# Minibinder mutations against a Staphylococcus aureus JAB domain protein

The target is a JAB domain-containing protein from Staphylococcus aureus; the sequence used may cover only one domain.

Target sequence: MNKNYTYEILDIKQYYRKKHDERFKINTPVDIYEFIKEDVAHCTREKLIILGLDSSNSVLFSYVSSIGTVNSAMVHPRNIFQPLLLNNATSFIMIHQHPSGNLLNIVS

Starting minibinder, 73 residues: MITVRELMELIRRRLGLRVVVLDGDDEELEERRRRSRDDGDRRYDAYTFPVDGQEFDVVFVPVADLLRILREQ

A model of the two together, with the target as the first chain:
């Protein structure tokens, strides 16, 4: 974009694909697990996932905001707000994956 | 810029979230789902899920609350 001009924004586009045949409803914390479990299975990298919710707590979108290294993932708060505002989410679920997590939680 | 861990902890602290560990095999998770539906409890603030030897930290956040939390920093 040339710095010498003021621009009129004609349109803003998002690219997306259908994930479910209907909007997935979140009623309990187990529903969150069911929504993400296949996406996070076998993943070895640290991730931040944002689920944007409508006023009925149904999932509007899933967005992977960052993928980190073994040291830590970095995020700027504006990167969280952008998909939420563009899609009119009223609330969201923030999911942080720890590849070096607590293995004892699996045994119990 | 901030680490994801620091942001999650900030959100948990500012919203006063209680952390609940949801672990167990598939049968135990299904039983927890049934109990939650029957109790009608939908106040889920923060959770930890084990999946394939990994831990997932989860928070539910109203969008307006995130803006307020970050402004107060």
């Amino acid at each position: 974009m040339n710095k010498n001009y003021t621009y009129e924004i004609l349109d803003i586009k998002q690219y997306y694909r259908k994930k479910h045949d209907e909007r997935f409803k979140i009623n309990t914390p187990v529903d969150i697990y069911e929504f993400i479990k296949e996406d996070v299975a076998h993943c070895t990298r640290e991730k931040l996932i944002i689920l944007g919710l409508d006023s009925s707590n149904s999932v509007l979108f899933s967005y992977v905001s960052s993928i980190g290294t073994v040291n830590s993932a970095m995020v700027h708060p504006r990167n969280i707000f952008q998909p939420l505002l563009l899609n009119n989410a009223t609330s969201f679920i923030m999911i942080h994956q720890h590849p070096s997590g607590n293995l004892l939680n699996i045994v119990s | 810029m901030i680490t994801v861990r620091e942001l999650m902890e900030l959100i948990r602290r500012r919203l006063g979230l209680r952390v609940v560990v949801l672990d167990g095999d598939d049968e135990e998770l299904e039983e927890r789902r049934r109990r939650s539906r029957d109790d009608g409890d939908r106040r889920y603030d923060a959770y930890t899920f084990p999946v394939d030897g990994q831990e997932f930290d989860v928070v539910f956040v109203p969008v307006a609350d995130l803006l307020r939390i970050l402004r107060e920093q």

The site centres on the target strand T90–P99, which pairs with binder strand 2. Target P29, I32, Y33 and V40 form a helical surface facing binder strands 1 and 2 and helix 2. Target A73–V75 meets the binder's N-terminus and helix 1, while target P77, F81 and L84 face binder helix 3.

All structures and binding outcomes here are computed predictions, not assay measurements. Each step mutates the working design, the best binder so far. Mutated positions always belong to the binder, and because mutations arrive in groups, explanations are inferences.

## The paired strand and flanking helices

Step 1 introduces D23G/V59I. Loop residue D23 lies off the interface, while V59 in strand 2 pairs with the backbone of target M94 and rests against that residue. The computed outcome is positive for binding, and both mutations enter the working design. I59 keeps the same contacts and G23 makes none, so the contacts do not explain the gain. Isoleucine does retain the β-branching that suits a strand.

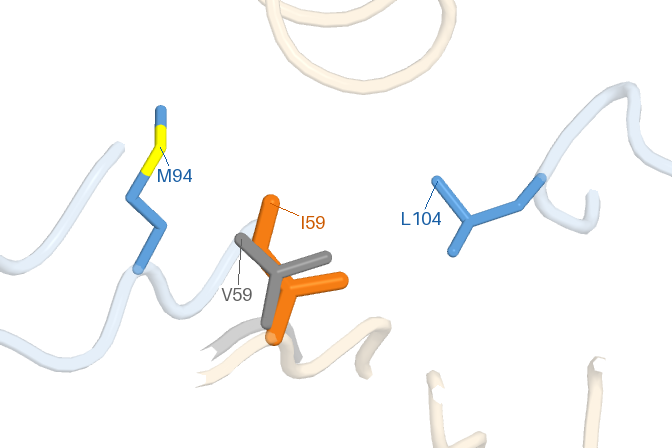
V59I near target M94 and L104, with the old side chain gray, the new one orange and target residues blue. The close-ups each come from a single predicted structure, whose polar contacts are dashed; the discussion ignores those that don't recur across predictions.

Step 2 tests R5H/Q54V/V63S. R5 in helix 1 grazes target H96, and Q54 in strand 2 hydrogen-bonds to target Q97 and the C43 backbone. V63 in helix 3 sits among target F81, L84 and T90–F92. Predicted association is strongly disfavored relative to the working design. No reliable binding mode emerges. Valine cannot make the side-chain hydrogen bonds of Q54, and serine may be too small and polar for the V63 pocket.

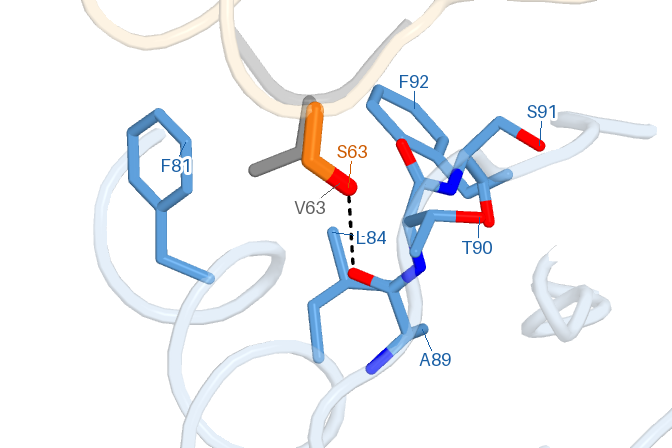
V63S with target F81, L84 and A89–F92.

Step 3 makes V4Q/L7W in helix 1. V4 nestles among target L48, A73, V75 and H96, and L7 touches target V75 and M94. The pair produces much looser modelled binding. Q4 nevertheless adds hydrogen bonds to target H96 and the L48 backbone, and W7 reaches target P77 and I80. Burying an amide and accommodating an indole may cost more than these contacts return.

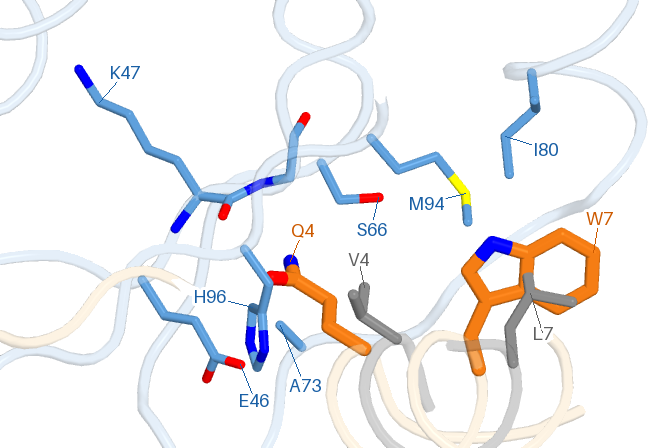
V4Q/L7W with target residues including L48, A73, I80, M94 and H96.

## Aromatic and neighbouring positions on the strands

Step 4 combines I2L/Y47R/F49M. Near the N-terminus, I2 forms a backbone hydrogen bond with target V75. In strand 1, Y47 covers target P29 and F49 lies against target I32 and Y33. The mutations are expected to weaken binding greatly. L2 keeps the backbone bond, but neither R47 nor M49 maintains contact, suggesting that flat rings cover this hydrophobic surface better than flexible chains.

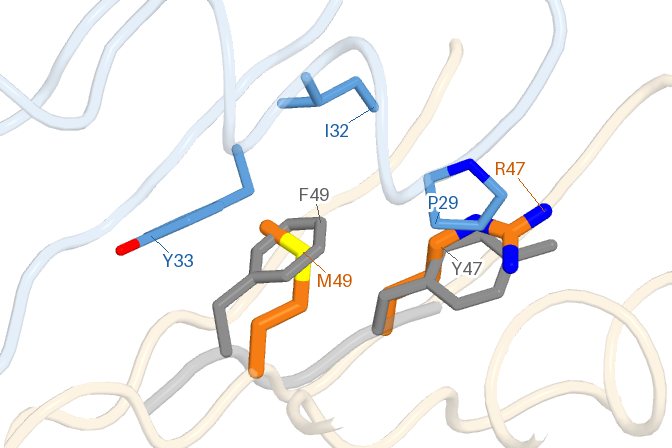
F49M/Y47R with target P29, I32 and Y33.

Step 5 places Q54T/I59Y in strand 2, where Q54 bonds to target C43 and Q97, and I59 leans on target M94. With these introduced, predicted binding is weakened. T54 retains Q97 but exchanges the C43 backbone for that of target H98. Y59 preserves strand pairing yet loses the packing against M94, possibly because its ring fits poorly there.

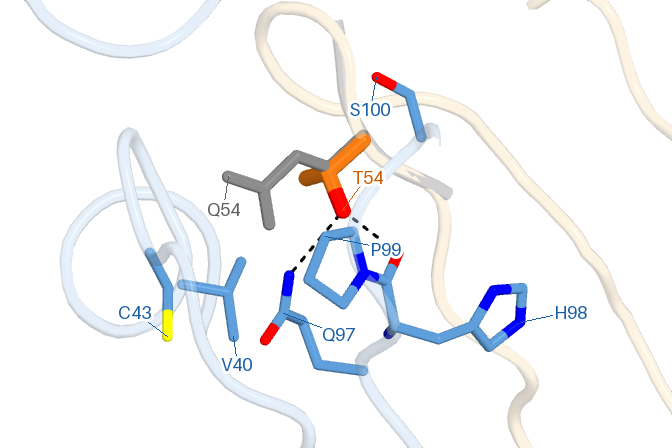
Q54T with target V40, C43 and Q97–S100.

Step 6 pairs L7W/F49K, replacing the leucine beside target V75 and M94 and the ring over target I32 and Y33. The computed effect on binding is strongly negative. The model cannot place this binder with confidence. Tryptophan may crowd helix 1 against the target, while lysine brings a charge to a largely nonpolar patch.

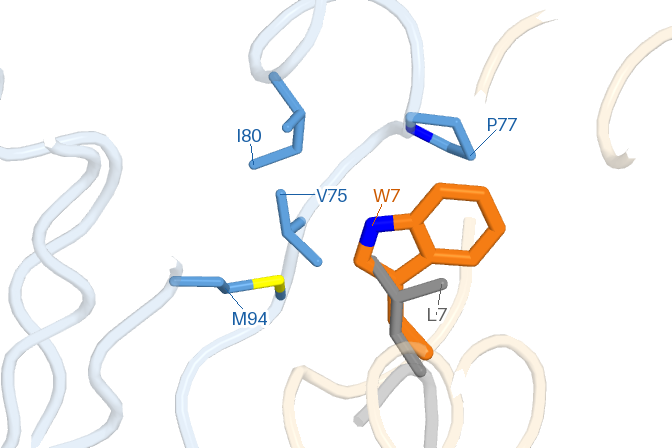
L7W with target V75, P77, I80 and M94.

Step 7 applies R5W/A46F/F56H. R5 only brushes target H96, A46 in strand 1 has no persistent partner, and F56 in strand 2 contacts target V40 and I95–Q97. For this binder, predicted association is disfavored. Neither W5 nor F46 engages the target. H56 keeps V40, I95 and Q97, but its smaller, more polar ring probably suits the aliphatic side chains less well.

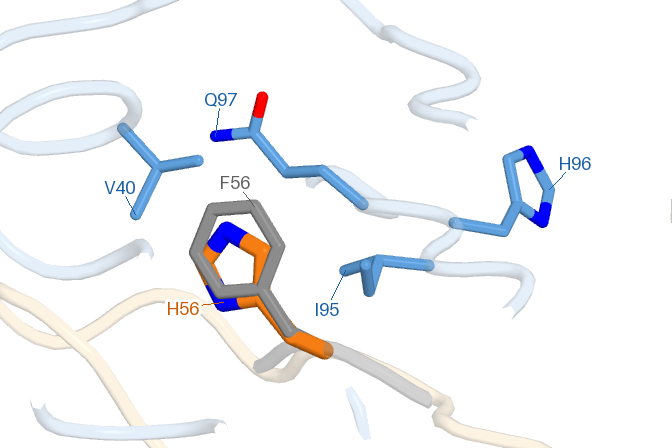
F56H with target V40 and I95–Q97.

Step 8 introduces F56M/D57R/L70A. Next to F56 and its pocket, D57 pairs with the target H96 backbone and hydrogen-bonds to target H98. L70 in helix 3 spans target P77 and F81. The combination yields far looser predicted binding. M56 shifts toward target Y33 and I36, leaving V40 and Q97. R57 keeps the pairing and reaches target I106 but loses the H98 bond, and A70 no longer reaches P77. Any of these losses could contribute.

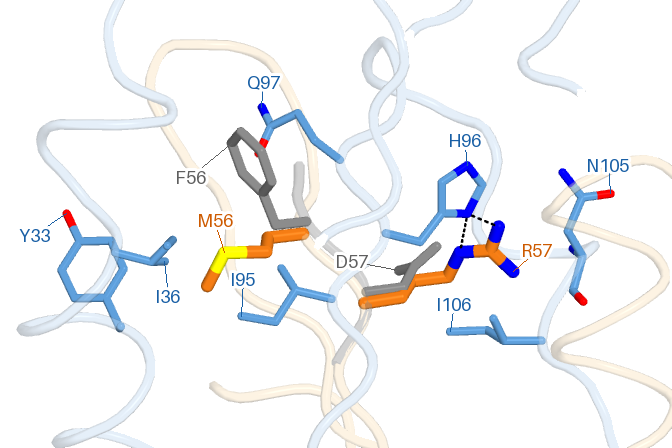
F56M/D57R with target residues including Y33, I36, I95, H96 and I106.

## Around the turn between the strands

Step 9 shortens two acidic side chains with E9D/E55D. E9 in helix 1 skims target N105 and I106; E55 in strand 2 pairs with the target H98 backbone and touches target G101. The change is expected to leave binding about as it is, and is not retained. D55 keeps the pairing and gains a hydrogen bond to target S100, while binder Q54 loses its bond to target Q97. These shifts may offset each other.

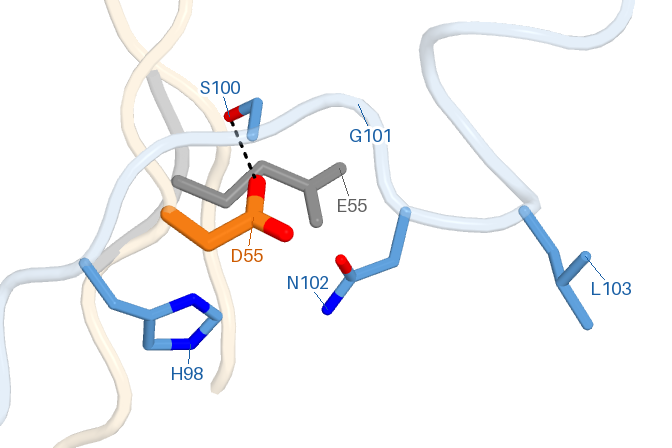
E55D with target H98 and S100–L103.

Step 10 makes T3S/V51R. T3 in the N-terminal loop rests on target M74, and V51 in strand 1 touches target Y33, V40 and A41. With this pair, modelled binding is improved, and both mutations are carried forward. S3 makes only glancing contact, and R51 keeps just Y33. Binder G53 gains a backbone hydrogen bond with target S100, but that also appears in steps 4 and 9 without a net benefit. Arginine lying along the tyrosine ring is a plausible, unisolated contribution.

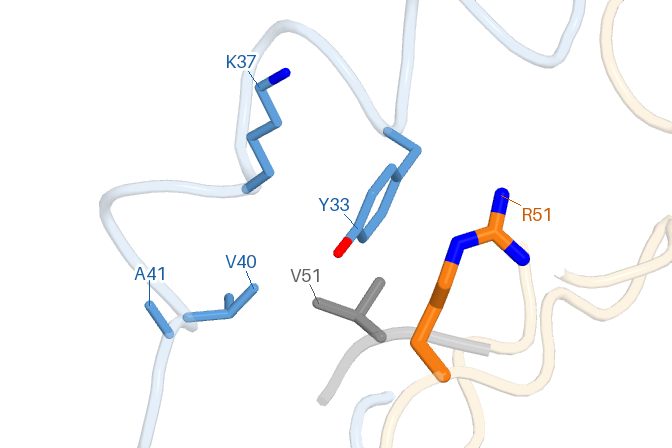
V51R with target Y33, K37, V40 and A41.

Step 11 tests Y47E/F56L. Y47 covers target P29, and F56 now contacts target Y33, I36, V40, I95 and Q97. The computed result is strongly negative for binding. E47 disengages, L56 retains only V40 and Q97, and binder R51 loses Y33. A carboxylate is a poor partner for proline, and leucine probably underfills the F56 pocket.

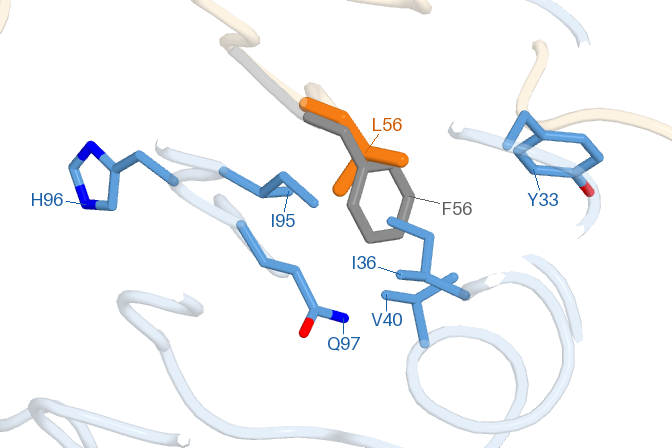
F56L with target Y33, I36, V40 and I95–Q97.

Step 12 combines L7F/Q54R. At this stage L7 touches target M94 and Q54 touches target T44. The variant's association is predicted to be heavily disfavored. F7 extends to target V75, P77 and I80, and R54 bonds to the backbones of target V40, A41 and C43, while binder I2 loses its packing against V75. The added contacts do not explain the outcome, although an aromatic residue at position 7 again accompanies a large loss.

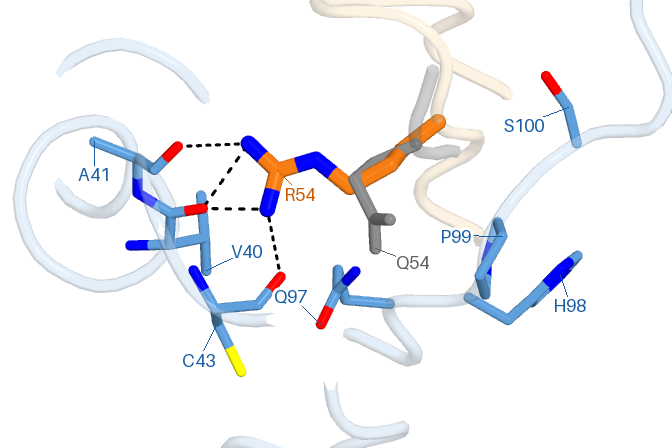
Q54R with target V40, A41, C43 and Q97–S100.

## Helix 3 and the N-terminal segment

Step 13 introduces I2R/V63A. I2 both pairs with and leans on target V75, and V63 contacts target L84 and T90–F92. Compared with the working design, this gives much looser modelled binding. Both backbone hydrogen bonds survive, but R2 loses the packing against V75 and A63 loses L84 and S91. Backbone bonds alone appear insufficient without the accompanying nonpolar contact.

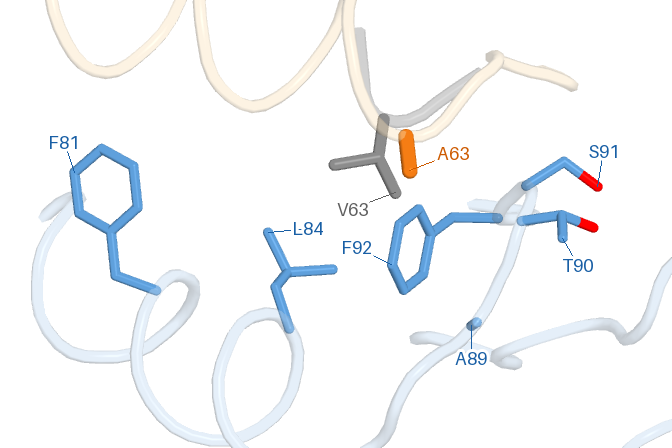
V63A with target F81, L84 and A89–F92.

Step 14 applies R51K/G53A/L66F. R51 lies against target Y33, G53 in the turn bonds through its backbone to target S100, and L66 in helix 3 touches target F81 and F92. The set is expected to weaken binding. K51 and A53 both lose contact, whereas F66 adds target I80. Lysine lacks arginine's flat guanidinium group, and alanine may restrict the turn, so these are the likelier causes.

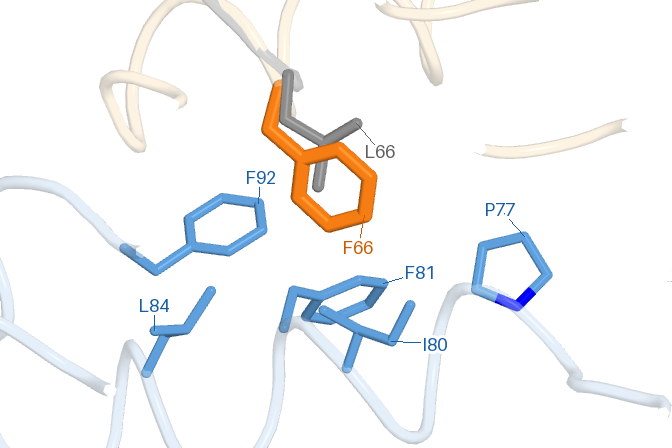
L66F with target P77, I80, F81, L84 and F92.

Step 15 makes S3V/R33E/V63Y. S3 grazes target A73 and M74, R33 in helix 2 currently has no stable partner, and V63 occupies its pocket by target L84 and T90–F92. Once these are introduced, predicted binding is greatly weakened. V3 touches M74 and E33 stays unengaged. Y63 keeps its backbone bond to T90, but its side chain contacts target F81, L84 and L85 instead of the strand, suggesting it is too large for the pocket.

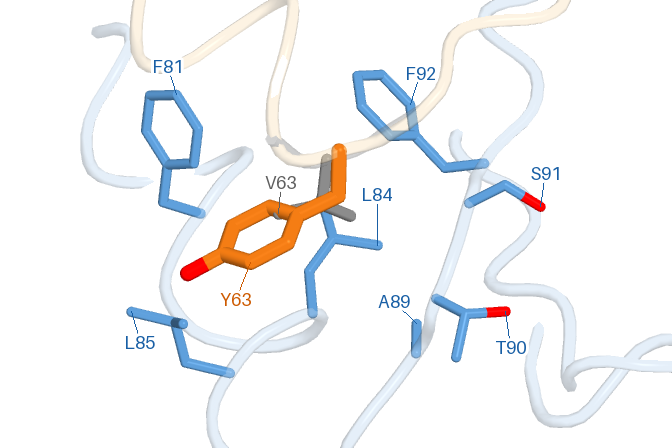
V63Y with target F81, L84, L85 and A89–F92.

Step 16 tests V4Y/V61W/V63H. V4 sits among target L48, A73, V75 and H96, V61 in strand 2 pairs with and rests on target F92, and V63 adjoins target L84 and T90–F92. The computed outcome is sharply negative for binding. No dependable complex is obtained, plausibly because bulky rings cannot fit where compact valines sit.

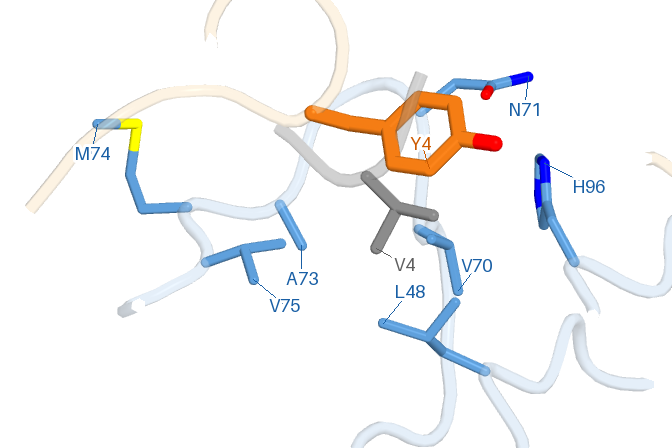
V4Y with target residues including L48, A73, V75 and H96.

## The middle of strand 2 and nearby helices

Step 17 combines R33L/F60K/L66F. R33 is unengaged, F60 in strand 2 touches target L53, N57 and S91, and L66 meets target F81 and F92. Predicted association is favored over the working design, which takes on all three mutations. L33 settles against target T28 and P29, K60 hydrogen-bonds to N57 while lying along target I93, and F66 again adds target I80. Each is a reasonable chemical match, though none is isolated. The return of L66F suggests that its companions caused the loss in step 14.

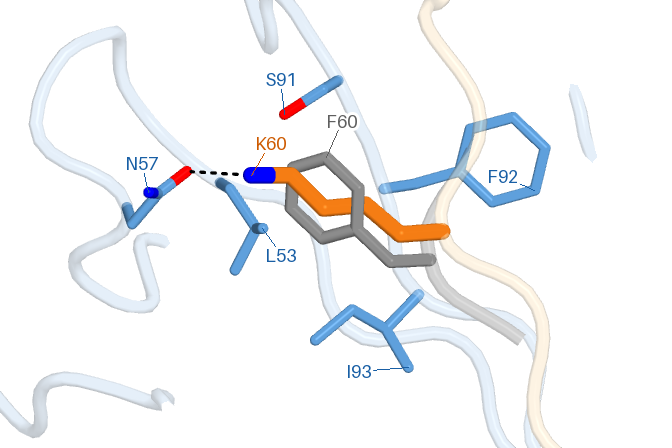
F60K with target L53, N57 and S91–I93.

Step 18 introduces M1S/V58I. N-terminal M1 touches target M74 and H76, and V58 in strand 2 lightly contacts target I32, I93 and M94. The pair produces looser predicted binding and is not kept. S1 retains only H76. I58 presses against target I32 and I95, while binder F49 loses target P29. Reduced cover of M74 or crowding beside I32 could be responsible.

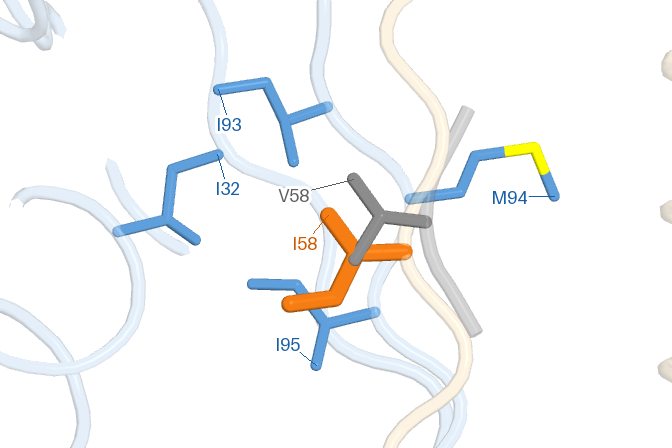
V58I with target I32 and I93–I95.

## The resulting design

The best design is that of step 17, carrying T3S/D23G/R33L/V51R/V59I/F60K/L66F. Its interface is modelled with confidence, and it is predicted to bind far better than the starting binder.

Final sequence: MISVRELMELIRRRLGLRVVVLGGDDEELEERLRRSRDDGDRRYDAYTFPRDGQEFDVIKVPVADFLRILREQ

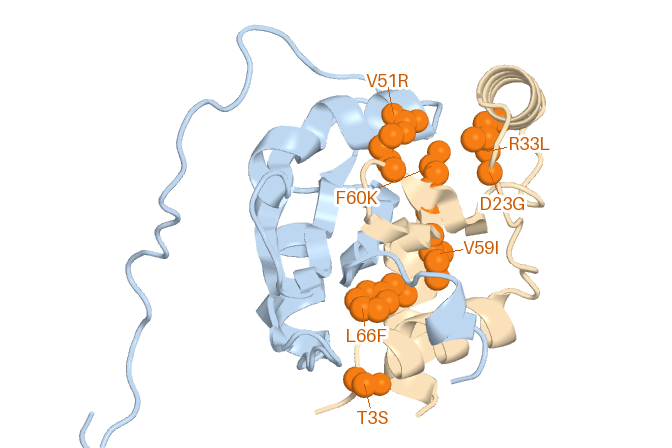
The final complex, with the target pale blue, the binder pale orange and side chains that differ from the start as orange spheres.

## What the target wants from a binder

The predictions favor a strand that pairs with target F92, M94, H96 and H98 through binder positions 61, 59, 57 and 55, flanked by well-fitted hydrophobic side chains. Compact aliphatic residues suit positions 4, 7, 59, 61 and 63. Valine 63 appears especially constrained, as every smaller or larger replacement tested accompanies a large predicted loss. Aromatic rings are favored at 47, 49 and 56, facing the target surface from P29 to V40, and F66 and L70 cover the patch around target F81.

Polar residues in the favored design have specific partners: R51 lies on target Y33, D57 bonds to target H98, and K60 bonds to target N57. That design also keeps glycine at 53 and glutamine at 54, and places leucine 33 against target T28 and P29.

The predictions argue against bulky rings at 4, 7 and 63, charges at 47 and 49, and smaller side chains at 56, although each was tested alongside other mutations. Extra contacts alone do not ensure better predicted binding; matching each pocket's size and polarity appears to matter more.